Interviewer: The target is a DUF2203 domain-containing protein from unclassified Chloroflexota.

Target sequence: MRPRTFTLDEASSLLPRLSELLLQTQECKLRHDQHQDQIAEYTRRMSSNGDILERDLNETRQELAKAAAELSSLVEKVQEMGCELKDIDQGLIDFRAEREGREVYLCWKLGEPDIRWWHDLESGFAGRQPLE

Starting binder: MSEEEESEEERRMREAYERVLERIGETYDPRIARFMASLIAIRYAFYGGDLEALERAVEEIIRAR

Predicted complex (target, then binder):
Amino acid sequence: MRPRTFTLDEASSLLPRLSELLLQTQECKLRHDQHQDQIAEYTRRMSSNGDILERDLNETRQELAKAAAELSSLVEKVQEMGCELKDIDQGLIDFRAEREGREVYLCWKLGEPDIRWWHDLESGFAGRQPLE
Amino acid sequence: MSEEEESEEERRMREAYERVLERIGETYDPRIARFMASLIAIRYAFYGGDLEALERAVEEIIRAR
Repeated sequence: MRPRTFTLDEASSLLPRLSELLLQTQECKLRHDQHQDQIAEYTRRMSSNGDILERDLNETRQELAKAAAELSSLVEKVQEMGCELKDIDQGLIDFRAEREGREVYLCWKLGEPDIRWWHDLESGFAGRQPLE
Repeated sequence: MSEEEESEEERRMREAYERVLERIGETYDPRIARFMASLIAIRYAFYGGDLEALERAVEEIIRAR
């Protein structure tokens, strides 16, 4: 498979939209995680006392499914831009690029004002180096 | 641990997760792929619950590439 490569300018042009999408994704993931935690809480209560608020559990399950659908759609939108989402909570994006004749990642984290870092395909965020 | 064996809902959720992950495992970063597979499994176990809906969701993800 031959992944799409970006120039620095191409990747930089996507940052405003990526920022908007990633913030939406993080907000949706927070709601998703909250519903998931609530279901775990309901499950513990069922185990200890036998009584169940079945209507409340079902409503929370429906909200979880709704959040899951929204979240998967948002992740797909990021994927359609051709970059690689690496971590939702930190907002980590890698752009495949070419540097001095080999493939690398241009590395950007939500909140950074521009793209100033790169790393080898195997190094990851922790190993990123300045472009200059 | 579960009481004895999987309920039908648990089985459908596990099967959906494994099927989606098998199809999208190279589309995303491995952590993201596992997360996406869990999202799809949740949607179809709790919201709509059938194999035809699962297949459509998987096909949409594969087409999105």

Designer: The structures and every effect on binding are computed, not measured, and reflect how a structure prediction model judges the interface.

Interviewer: What does I61Q do to the binder?

Designer: It is predicted to bind much worse. I61, in the binder's third helix, rests against target E76, and with glutamine the model cannot place the binder reliably. A nonpolar side chain may matter here despite the acidic neighbor.

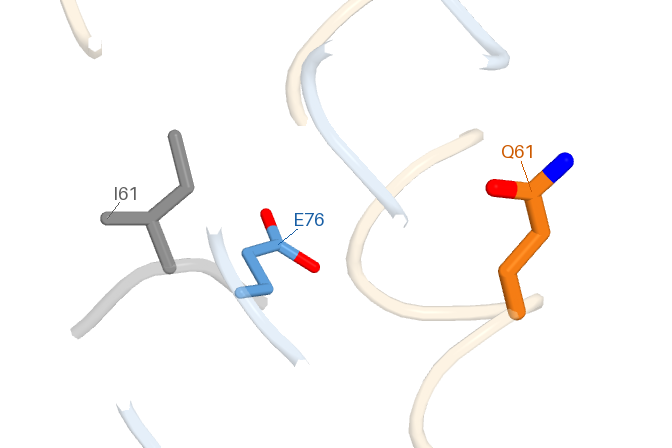
I61Q overlaid on the reference pose near target E76, with the old side chain gray, the new one orange and target residues blue. Throughout, dashed lines are the polar contacts of just the one model drawn; the description keeps to bonds found in a majority of the models.

Interviewer: And D29K, in the loop before the second helix?

Designer: A large predicted loss. D29 forms a salt bridge with target K86. Lysine puts a positive charge beside another, which plausibly explains why no dependable complex emerges.

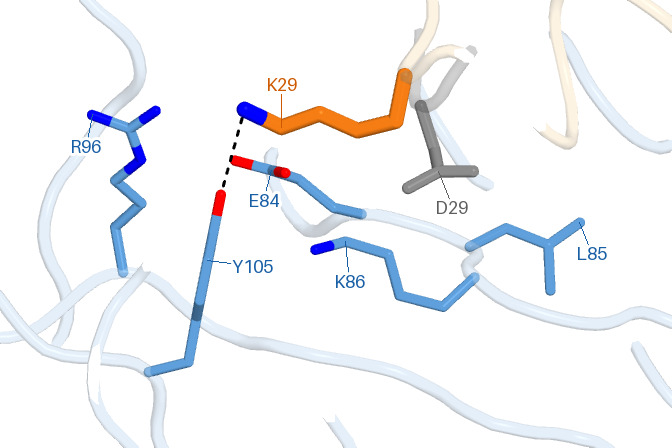
D29K with target E84, L85, K86, R96 and Y105.

Interviewer: How does F46T fare?

Designer: It scores below the reference. F46, late in the second helix, lies against target R61 and A65, while the smaller threonine reaches only A65. A new contact between binder A64 and target E76 evidently does not compensate.

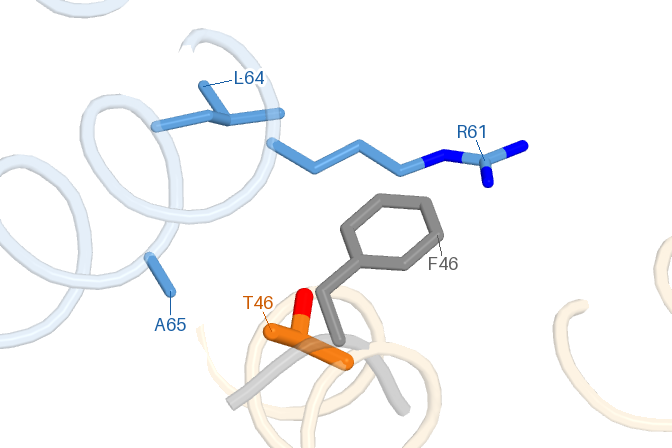
F46T with target R61, L64 and A65.

Interviewer: What about M36L, earlier in that helix?

Designer: It is computed to be unfavorable. M36 fits against target S72 and V75, and with leucine the binder's placement becomes uncertain. Both are hydrophobic, so methionine's flexible, unbranched shape may be what suits this spot.

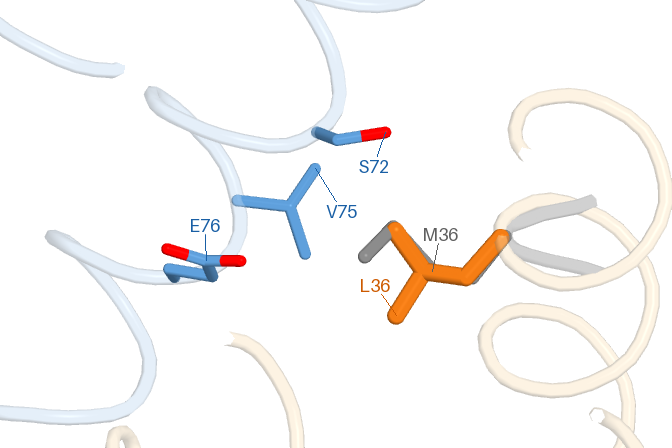
M36L with target S72, V75 and E76.

Interviewer: Back in the loop, what comes of Y28H?

Designer: It scores far below the reference. Tyrosine covers target V75 and Q79, whereas histidine yields no trustworthy arrangement. Its smaller, more polar ring is probably a poor partner for valine.

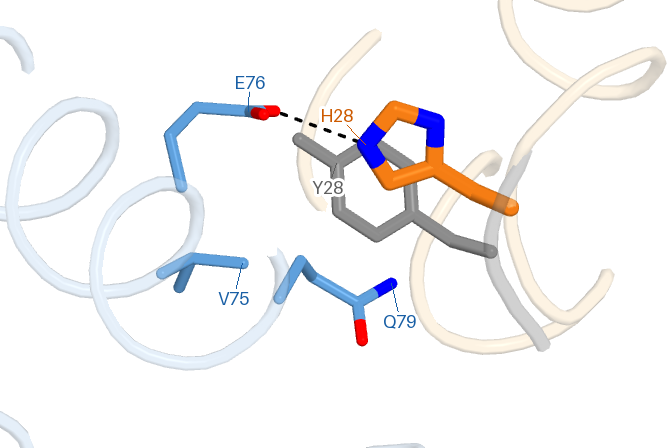
Y28H with target V75, E76 and Q79.

Interviewer: And I61R?

Designer: A predicted loss. The arginine still leans on target E76 but forms no salt bridge. Hydrogen bonds also disappear between binder T27's backbone and target Q79, and between binder R43 and target S72. As with glutamine, a polar replacement seems to unsettle the fit.

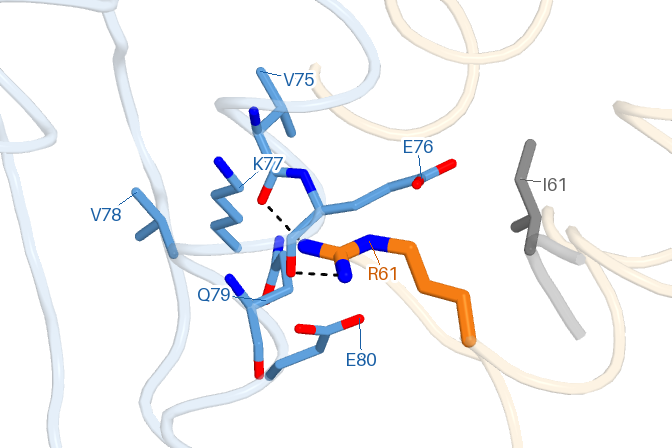
I61R with target residues V75 through E80.

Interviewer: What happens with Y28I?

Designer: It is predicted to bind worse. Isoleucine loses target V75 and only grazes Q79, and the T27 and R43 hydrogen bonds go here too. Binder E9 gains a salt bridge to target R61, but binder E60 comes close to the like-charged target E76.

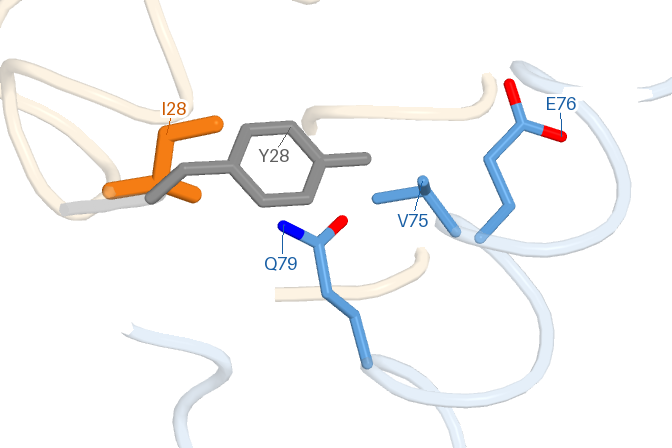
Y28I with target V75, E76 and Q79.

Interviewer: How about D29K+F35R+A64D?

Designer: The combination is computed to be strongly unfavorable, and leaves no credible complex. F35 nestles among target K29, L71 and I88, a largely greasy site ill suited to arginine, and A64D puts an acid near target E80. D29K is a large predicted loss alone, though, so the other mutations cannot be judged.

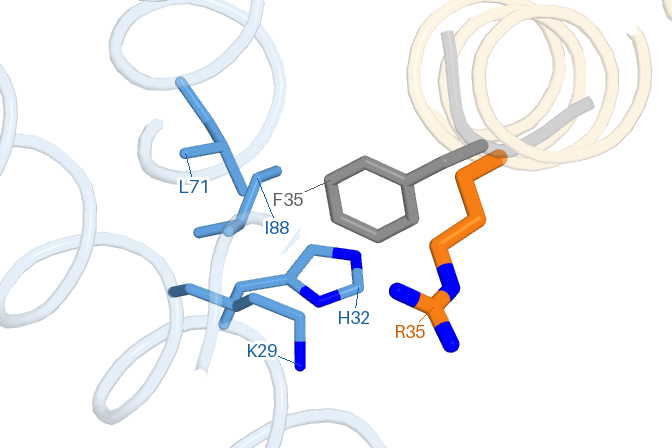
F35R overlaid on the reference pose, with target K29, H32, L71 and I88.

Interviewer: What does Y28M give?

Designer: A predicted gain, so it becomes the reference. Methionine only brushes target Q79, and binder T27's hydrogen bond is lost. As with isoleucine, binder E9 pairs with target R61 and binder E60 nears target E76. This time, however, R43 keeps its hydrogen bond, and binder A64 gains a backbone hydrogen bond with target E80. The benefit may come from how the whole binder settles.

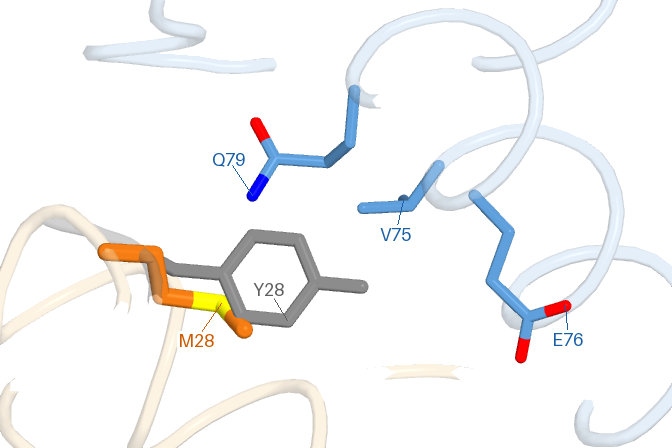
Y28M with target V75, E76 and Q79.

Interviewer: With M28 in place, what about D29G?

Designer: It is predicted to bind far worse. In this reference D29 touches target K86 without the salt bridge. Glycine removes the side chain and probably loosens the loop, and the model finds no convincing pose.

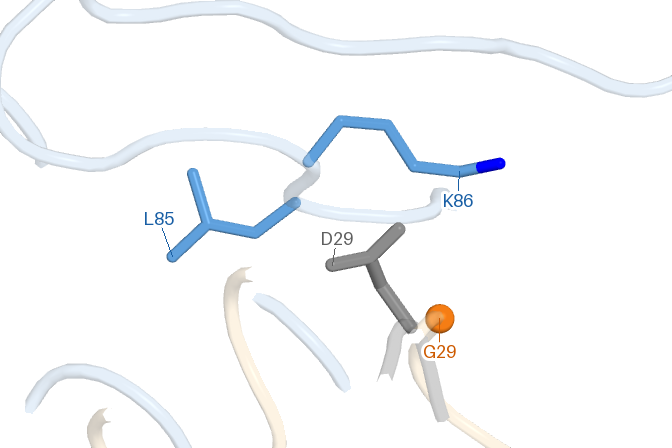
D29G with target L85 and K86.

Interviewer: And M28A?

Designer: A large predicted loss, with the binder's position left in doubt. Methionine's faint contact with target Q79 does not explain so large an effect. Its length may help support the loop.

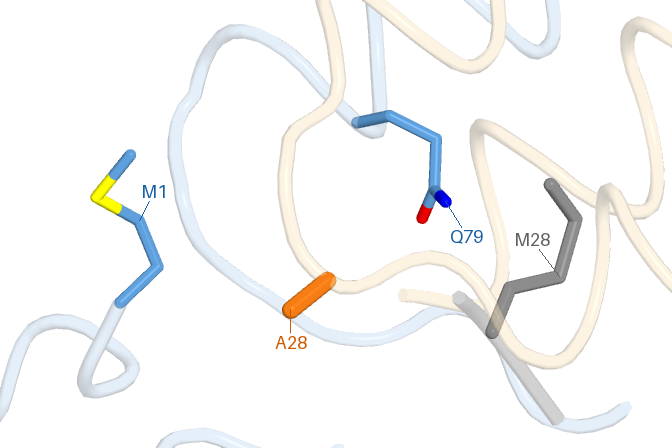
M28A overlaid on the reference pose, with target M1 and Q79.

Interviewer: How does L39V do, in the middle of the second helix?

Designer: It scores below the reference. Leucine spans target H32, A68, L71 and S72, while valine keeps only H32 and A68. It appears too short to fill the site.

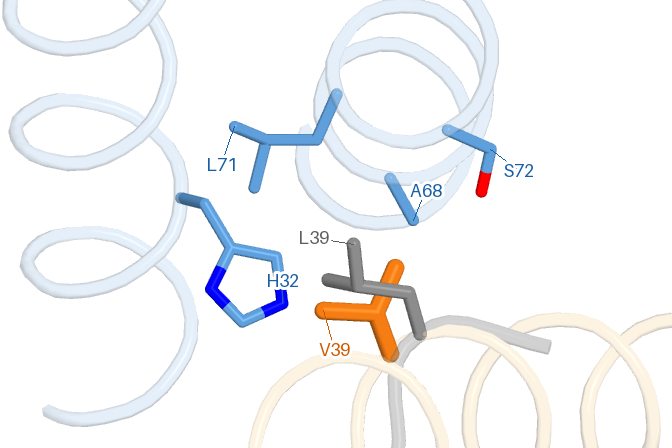
L39V with target H32, A68, L71 and S72.

Interviewer: What about E9K+L39Y+A57Y?

Designer: That mutant is predicted to bind much worse and has no reliable pose. E9K reverses the charge that pairs with target R61, L39Y puts a bulky ring in leucine's site, and A57Y enlarges a residue that skims target E76. Any of them could be responsible.

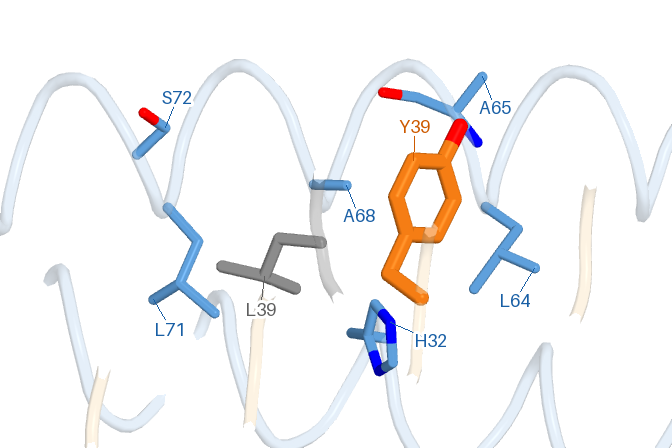
L39Y with target H32, L64, A65, A68, L71 and S72.

Interviewer: And D29P+R31S+Y47L?

Designer: It scores about level with the reference, which stays. Proline maintains the contact with target K86, and leucine, like Y47, lies against target A65. Serine gives up R31's salt bridge to target D87 and just reaches K86. Neither that bridge nor an acid at binder position 29 looks essential, though opposing effects could cancel.

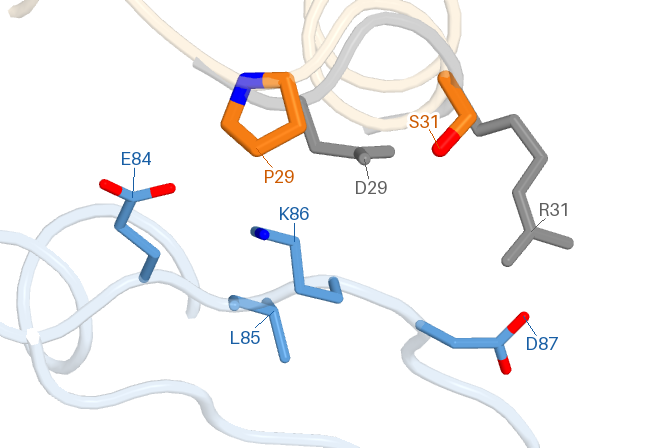
D29P and R31S with target E84, L85, K86 and D87.

Interviewer: What is the effect of I32N?

Designer: It is computed to be highly unfavorable. I32, early in the second helix, tucks against target L85, K86 and I88. Asparagine brings a polar amide to that mostly hydrophobic patch, a likely reason the model cannot settle on a complex.

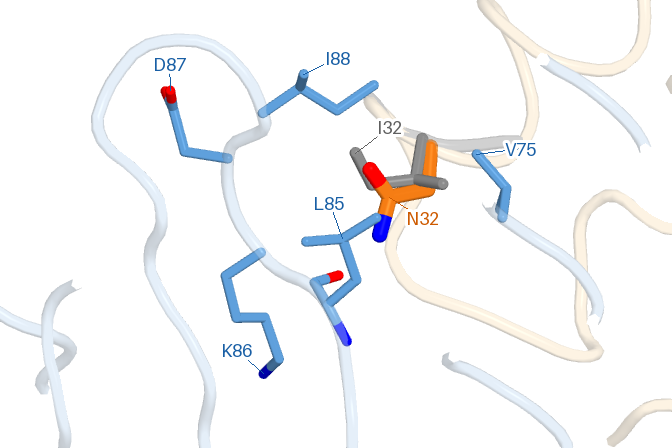
I32N overlaid on the reference pose, with target V75 and L85 through I88.

Interviewer: How does F46M compare?

Designer: Predicted binding is essentially unchanged, so F46 stays. In this reference the ring meets target I39, R61 and L64, and methionine retains only R61. The ring's wider reach seems dispensable here.

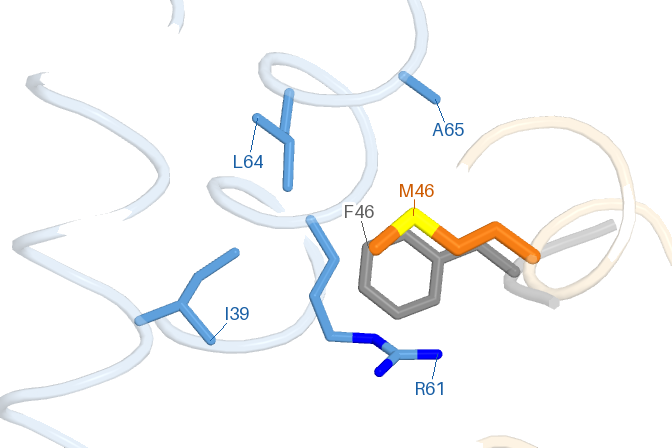
F46M with target I39, R61, L64 and A65.

Interviewer: And R12A+I40Y+F46A?

Designer: It is computed to be roughly neutral and is not carried forward. Binder position 12 has no lasting target contact either way, and A46 only grazes target A65. Y40 newly lies against target S72 and hydrogen bonds to E76, which may offset the missing ring. Binder E9's salt bridge disappears, as does E60's close approach to target E76, so the separate effects are unclear.

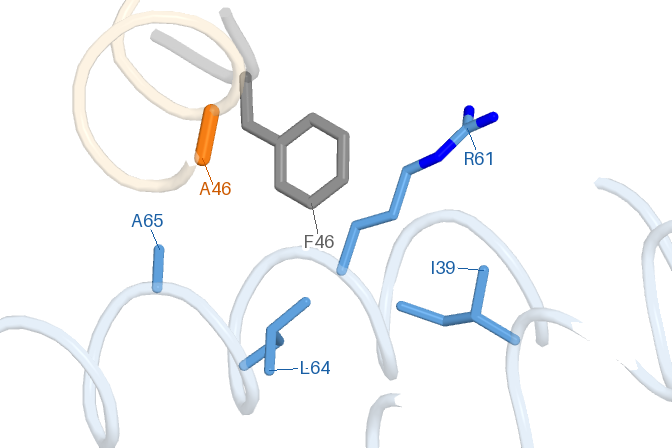
F46A with target I39, R61, L64 and A65.

Interviewer: What does E60R do, in the third helix?

Designer: It is predicted to bind better and becomes the reference. Glutamate sits near the equally negative target E76, and arginine turns that likely repulsion into a salt bridge. Binder F35 also gains contact with target H32, although binder A64 loses its backbone hydrogen bond to target E80.

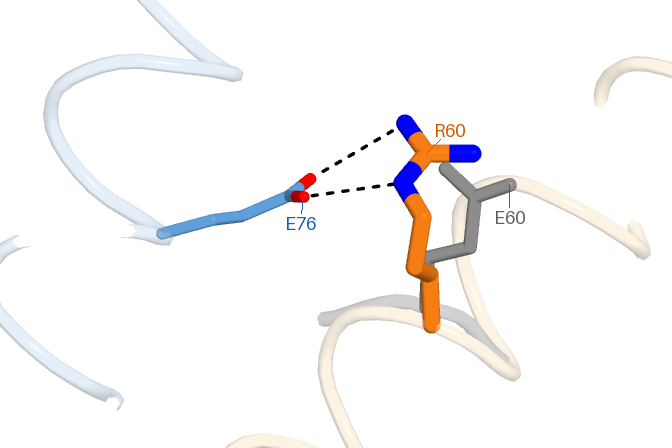
E60R with target E76.

Interviewer: And D29A+R43I+A45V?

Designer: It scores above the reference and replaces it. A29 still touches target K86. R43 lies over target A65 and A69, while isoleucine covers A68 and A69, a sensible nonpolar match for alanines. V45 makes no steady target contact. Binder I42 also gains target A68, and F46 gains a backbone hydrogen bond to target Q62. No mutation is tested alone, so none can claim the credit.

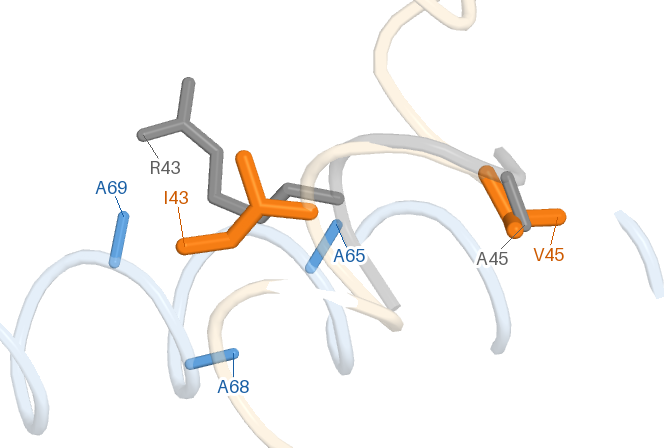
R43I and A45V with target A65, A68 and A69.

Interviewer: Which design comes out best overall?

Designer: That last one, carrying Y28M+D29A+R43I+A45V+E60R. It is predicted to bind far better than the start, with a confidently modelled interface.

Final binder: MSEEEESEEERRMREAYERVLERIGETMAPRIARFMASLIAIIYVFYGGDLEALERAVERIIRAR

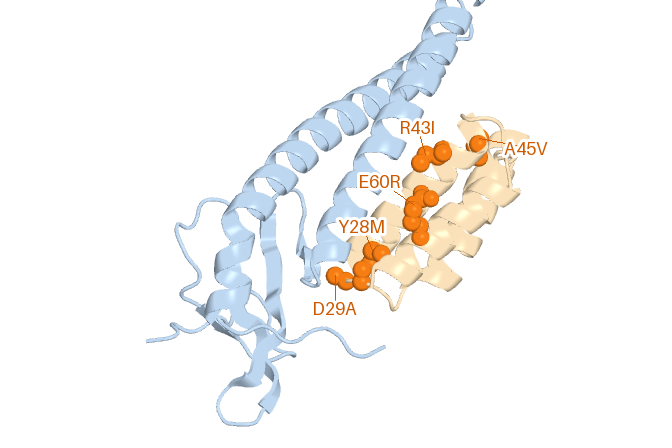
The final complex, with the target pale blue, the binder pale orange and side chains that differ from the start as orange spheres.

Interviewer: So what does this target want from a binder?

Designer: The predictions favor a hydrophobic face along the binder's second helix. I32 and F35 cover the patch around target I88, M36 meets target S72 and V75, and L39, I42 and I43 gather around target A68. Shape counts, since methionine scores above leucine at 36, and leucine above valine at 39. Position 46 is more forgiving, accepting phenylalanine or methionine, though threonine is a predicted loss.

In the binder's loop, they favor methionine at 28 and allow aspartate at 29, or alanine or proline alongside other mutations. Facing target E76, they favor arginine at 60 and isoleucine at 61. Binder E9 and R31 form salt bridges with target R61 and D87, but each bridge can be lost in a combined mutant without a net predicted cost.

The predictions argue against polar replacements at binder positions 32 and 61, lysine or glycine at 29, histidine, isoleucine or alanine at 28, and an acid at 60 beside target E76.